Nanobody designs against SsrA-binding protein

Target, SsrA-binding protein from the Microgenomates group: MKIINRRARHDYQLFENFEAGIALTGSEVKSVRTGRGDLAPSFVRIKDGEAWLVGANIPRYEAGSKDYDPIRTRKLLLHKNELVSLGTKMAQQNLTLVPISLYTKGRLVKARVALGKGKKQYEKRDAKRKKDIERDVEQALKGR

Starting nanobody, numbered sequentially along the chain: EVQLVESGGGLVQAGGSLRLSCVASGITISKHIMAWYRQPPGNERDWVATIQGGSTYYADSVKGRFTVSRDNAKNTLYLQMNSLEPEDTATYYCWDRNHMIWGQGTLVTVSS

Computed backbone of the complex, before any changes:
């Protein structure tokens, strides 16, 4: 099952993307496996050498007795060299990390994240840039 | 410097009400995901409420009694606490998820 951030392509010009692990509870894994979640309001934050998925709504799979925050912050698992490289590109090119999807891969859940740039600045140009954005999104989603 | 400063805590009798405030400085919180947590004496910090855009979320233990809101003009997050119970006794913390920073906390004591 795959949870897609449908807002990503509308809000951002997307470039290269990466697969990351994600630290989830067993209940959250079951929710993702059944296609339950919303990435539209989410973003990725790098802080203190770690990557965090902020604002993603993953409901718990089953009703429970304990309090549960469905939009708790979740740790993304990326290799250290990838984090350093991404941080440099983000700072130099004024880019952000955009969550693209959550999906199952075997018994694990993975996140796809992409470098992106807000379209509002881009849209001040003209309609020709909209066509280029669509091409860039297709290429970014294919991995480069 | 980015700071979150909570206030409004104190001693209140069971059944009473308090309104907590969290004033942000050095950042604008109007579009941030903001939360309240609480730490009962000798226990872990527990989630209370979250506000994200126009949506609010509550722990089952406080639902119907507590209301999270914000005043963007004052750059302030609020927690209205009604029908307080002794089990609500805790230090209450403001949390900015976007900046991943905590406030200093404000103590609420509910006497029976």

All structures and changes in binding reported here are computed predictions, not measurements.

Design 1. The mutation is M100→E, in CDR3 of the starting nanobody, which is the first reference. M100 packs against the target's K47 and W52, and its backbone hydrogen-bonds to K47. As a result of M100→E, predicted affinity toward the target is lost, and the reference stays. The glutamate forms salt bridges with target R45 and K47 but gives up W52. Elsewhere a few contacts appear, while binder W47 loses its hydrogen bond to target D69. Exposed charge pairs probably repay too little for the loss of nonpolar packing.

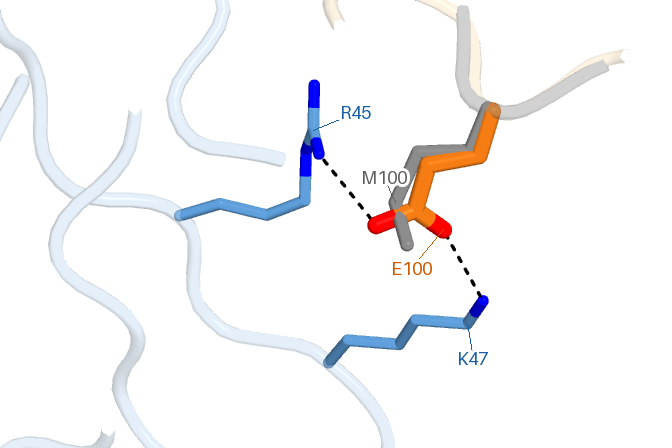
M100→E beside target R45 and K47, with the old side chain gray, the new one orange and the target's residues blue. Here and below, any dashes link polar atoms that lie close in one sampled model; the description keeps to bonds found in a majority of the models.

Design 2. A59→F enlarges a CDR2 residue that rests against target D67. With A59→F installed, the nanobody is predicted to be a far inferior binder, and the mutation is dropped. The model finds no reliable placement for the variant. A phenyl ring likely needs more room than exists beside the target loop carrying D67.

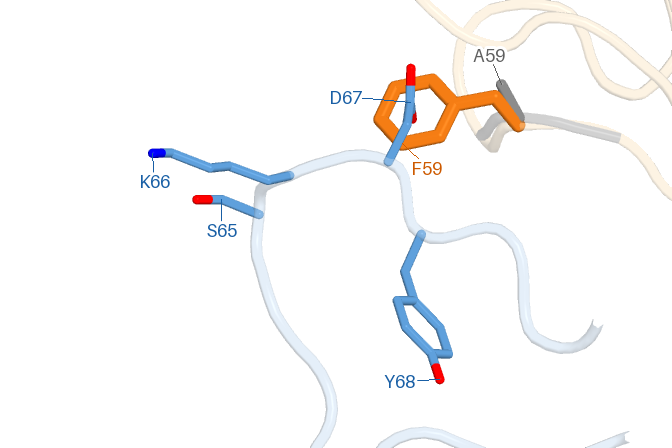
A59→F laid onto the reference pose, with target S65, K66, D67 and Y68.

Design 3. Y57→K replaces a CDR2 tyrosine that lies against target I71. The predicted call on Y57→K: much worse, so tyrosine stays. The binding mode becomes too uncertain to read contacts from. A flat ring can cover a hydrophobic side chain such as isoleucine, and a flexible, charged lysine is presumably a poor substitute.

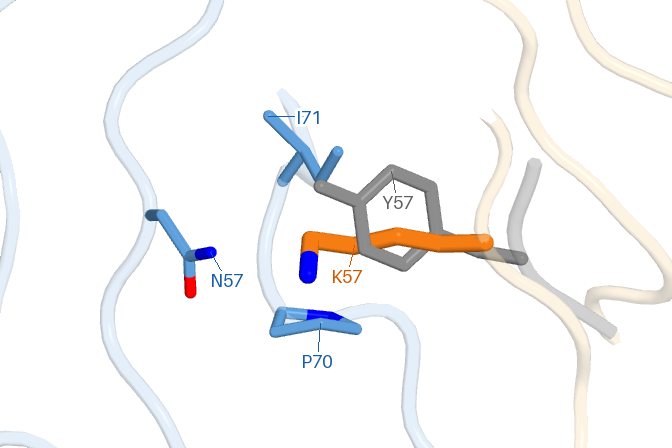
Y57→K with target N57, P70 and I71.

Design 4. M100→S shortens the binder side chain that contacts target K47 and W52. On the matter of M100→S, predicted binding suffers badly, and the reference is unchanged. No dependable complex emerges. Serine is probably too short and polar to cover the tryptophan ring and the hydrocarbon stretch of the lysine.

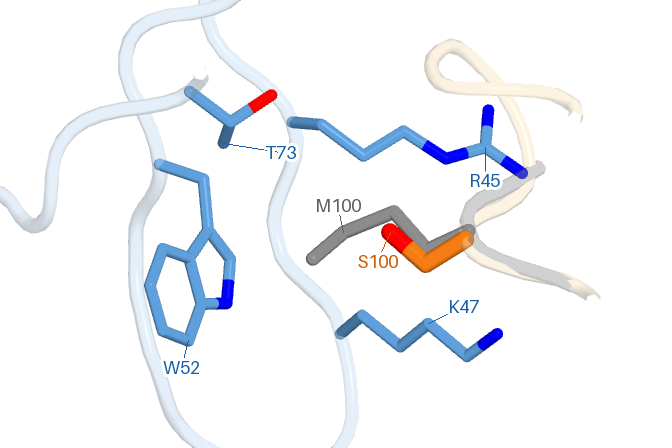
M100→S laid onto the reference pose, with target R45, K47, W52 and T73.

Design 5. M100→F puts an aromatic ring in place of the same methionine, the partner of target K47 and W52. Of the two, the reference and the M100→F variant, the better predicted binder is the variant, which becomes the reference. F100 lacks the backbone hydrogen bond to K47 but packs against a wider patch of the target's strands: R45, K47, W52 and V54. In CDR2, binder T50 gains a hydrogen bond to target D69, and binder Y57 gains one to target N57. The likely advantage is a broad, rigid face that covers both the hydrophobic residues and the long stems of the basic ones.

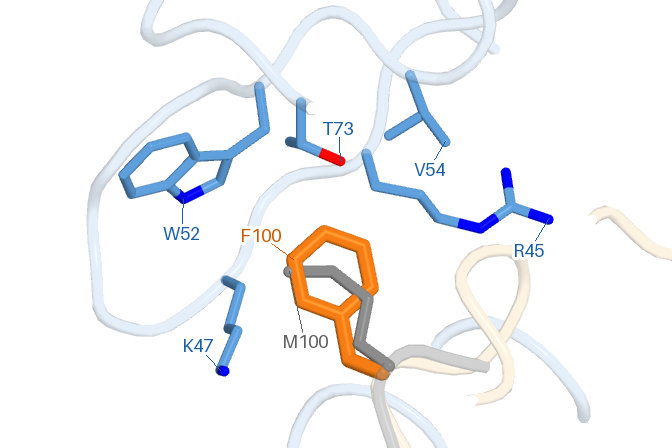
M100→F with target R45, K47, W52, V54 and T73.

Design 6. N98→L changes a CDR3 asparagine that sits against target F43 and hydrogen-bonds through its backbone to target R45. As a result of N98→L, a great deal of predicted affinity is lost, and the asparagine is kept. Leucine retains both contacts, so the local picture does not explain the drop. Farther away, binder W47 and T50 lose their hydrogen bonds to target D69, and target P70 touches binder W47 in place of Y57. The substitution may shift how the whole nanobody sits.

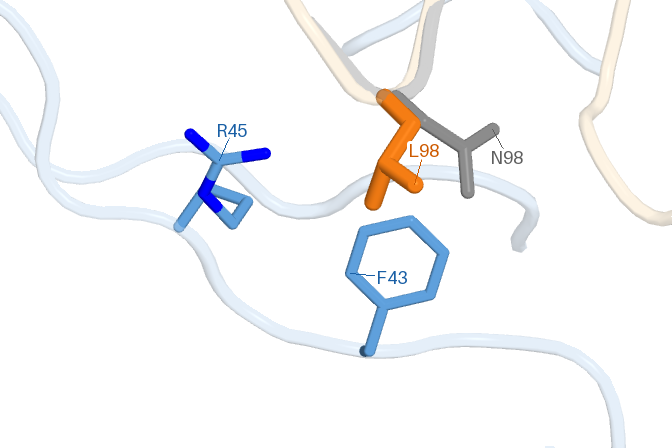
N98→L with target F43 and R45.

Design 7. A59→N places a polar amide where the binder's alanine meets target D67. With A59→N installed, the nanobody is expected to be a much poorer binder, and the reference stands. It cannot be placed on the target with confidence. Asparagine could in principle hydrogen-bond to an aspartate, but its failure alongside phenylalanine suggests that space matters more here than polarity.

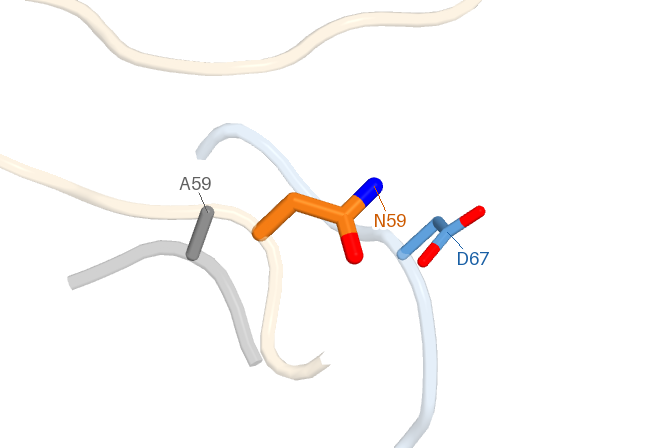
A59→N with target D67.

Design 8. I101→S alters a CDR3 residue that has no consistent contact with the target. The predicted call on I101→S: essentially no difference, and the mutation is not carried forward. Serine makes no lasting contact either. Binder R97 picks up target V54, while binder T50 loses its hydrogen bond to target D69. Position 101 appears to contribute little to the interface.

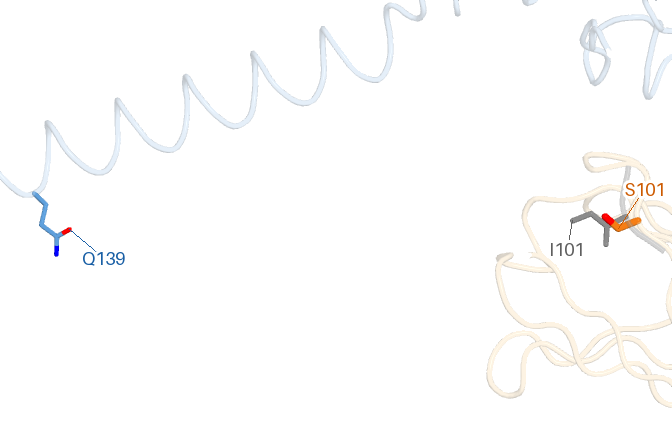
I101→S with target Q139.

Design 9. H99→N changes a CDR3 histidine that, in the current reference, hydrogen-bonds to D136 near the target's C-terminus. On the matter of H99→N, predicted binding improves, and this variant is the new reference. N99 only grazes target K47, and the D136 bond is gone. Binder R97 gains contact with target V54, but that also happens in design 8 without benefit. The contacts offer no clear explanation; perhaps the smaller residue lets CDR3 settle more easily against the strands.

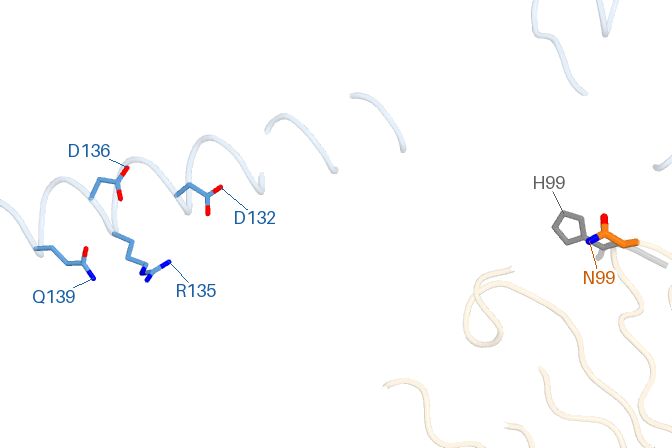
H99→N with target D132, R135, D136 and Q139.

Design 10. F100→M restores the starting residue, now next to N99. In the reference, the binder's phenylalanine spans target R45, K47, W52, V54 and T73. Between the reference and the F100→M variant, the prediction favors the reference, which is retained. Methionine reaches only K47 and W52. This mirrors design 5 and supports the idea that wider coverage underlies the preference for the ring.

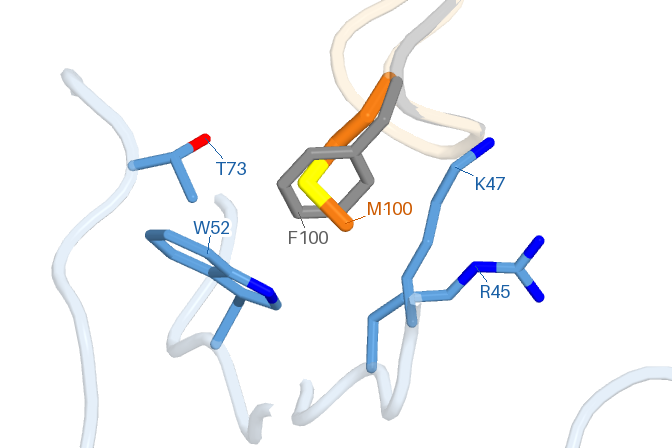
F100→M with target R45, K47, W52 and T73.

Design 11. F100→V swaps the ring lying across that same target patch for a short, branched hydrophobic side chain. As a result of F100→V, predicted affinity falls sharply, and F100 stays. The model settles on no trustworthy pose. Nonpolar character alone seems insufficient, since valine probably cannot extend to the surface that phenylalanine, or even methionine, covers.

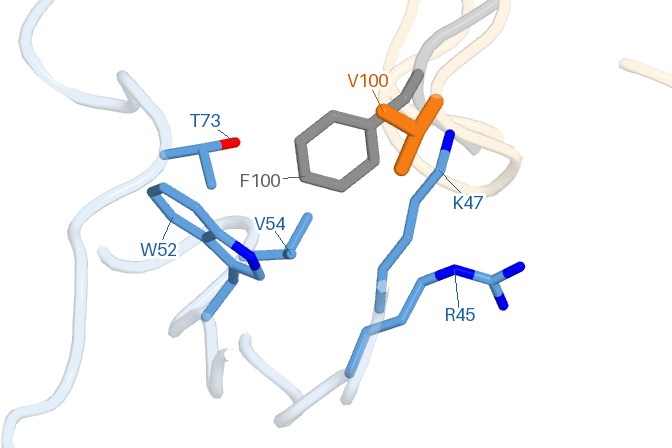
F100→V with target R45, K47, W52, V54 and T73.

Design 12. F100→S leaves a small hydroxyl-bearing residue where the ring meets target W52 and its neighbors. With F100→S installed, the nanobody is predicted to be a far weaker binder, and the mutation is set aside. As in design 4, the complex is poorly defined. Reach looks essential at this position: even glutamate, long though charged, holds a pose where serine and valine do not.

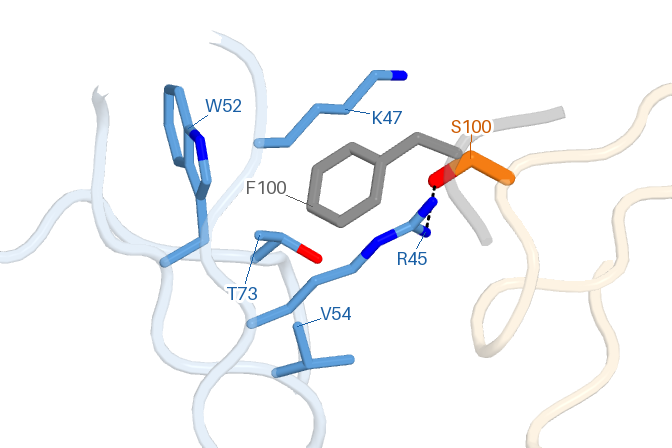
F100→S with target R45, K47, W52, V54 and T73.

Design 13. A59→M gives the binder a long, flexible side chain at its contact with target D67. The predicted call on A59→M: far worse, so alanine remains. Methionine still touches D67, but nearby binder S61 loses both of its hydrogen bonds to that aspartate, including the one involving the backbone. The extra bulk plausibly holds the two loops apart, which would fit all three larger residues tried at position 59.

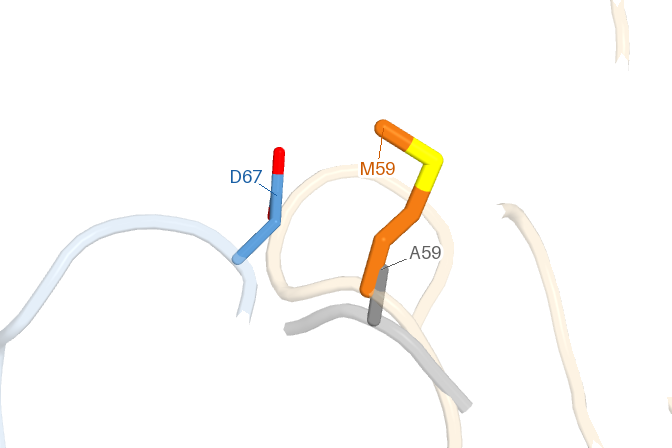
A59→M with target D67.

Design 14. T50→I replaces a CDR2 threonine that, in this reference, makes only marginal contact with target D69. On the matter of T50→I, predicted binding suffers severely, and the reference holds. No convincing binding mode is found. So faint a contact hardly accounts for this, though T50 does hydrogen-bond to D69 in design 5. Isoleucine may crowd the carboxylate while offering it no polar partner.

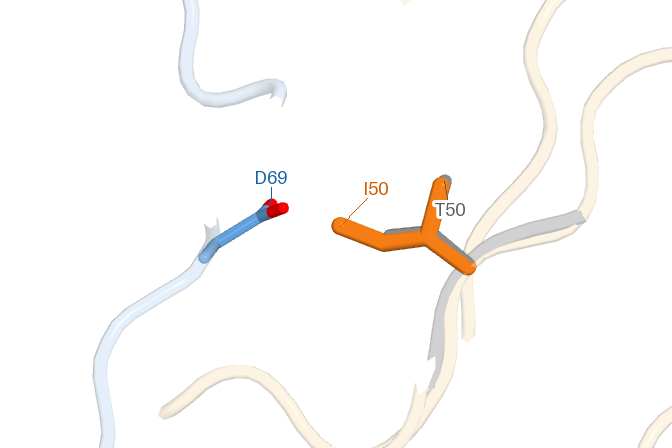
T50→I laid onto the reference pose, with target D69.

Design 15. R97→K exchanges one basic CDR3 residue for another. The arginine forms a salt bridge with target D69, hydrogen-bonds to the backbone of target I71 and packs against target V54. Of the reference and the R97→K variant, the better predicted binder is the variant, and it becomes the reference. Lysine keeps the salt bridge and the hydrogen bond while letting go of V54. Its contacts alone do not explain the gain, but the compact ammonium group may fit between the two polar partners with less strain.

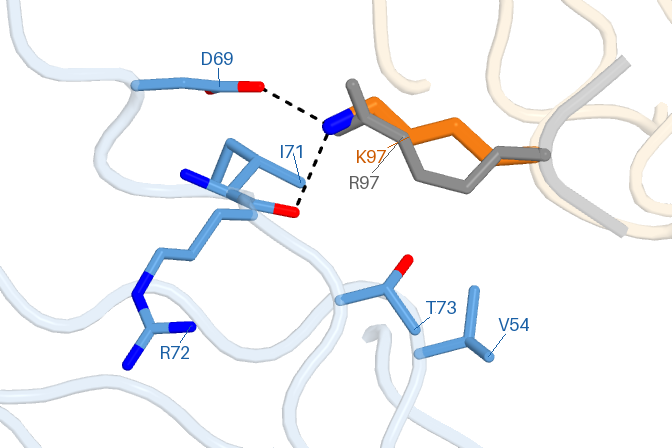
R97→K with target V54, D69, I71, R72 and T73.

The best design overall is design 15, which carries R97→K, H99→N and M100→F. It has a confidently modelled interface and is predicted to bind far better than the starting nanobody.

Final sequence: EVQLVESGGGLVQAGGSLRLSCVASGITISKHIMAWYRQPPGNERDWVATIQGGSTYYADSVKGRFTVSRDNAKNTLYLQMNSLEPEDTATYYCWDKNNFIWGQGTLVTVSS

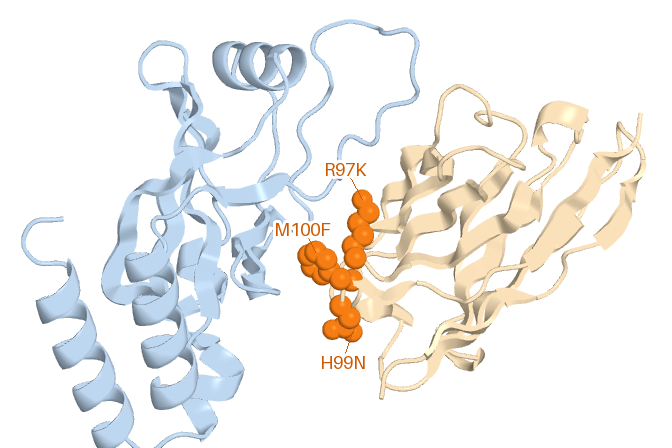
The final complex, with the target pale blue, the binder pale orange and the side chains that differ from the start as orange spheres.

The predictions favor a binder that engages two neighboring parts of this target. On the strand surface around target R45, K47, W52 and V54, they favor a large aromatic residue at binder position 100. Methionine does less well, pairing charges with glutamate does not replace packing, and short side chains fare worst. Next to it, asparagine is preferred to leucine at binder 98, against target F43, and to histidine at 99. Position 101 tolerates serine.

Along the target loop from D67 to I71, the favored binder has a positive charge at 97, preferably lysine, to meet D69 and the I71 backbone. It keeps a small hydroxyl-bearing residue at 50 and tyrosine at 57 to cover target P70 and I71. Alanine at 59 appears to let binder D60 and S61 come close enough to hydrogen-bond to target D67. Binder W47, Q52 and D60 also contact the target, but their side chains are never varied. The changes the predictions most disfavor are added bulk at 59, isoleucine at 50, lysine at 57, leucine at 98 and a short residue at 100.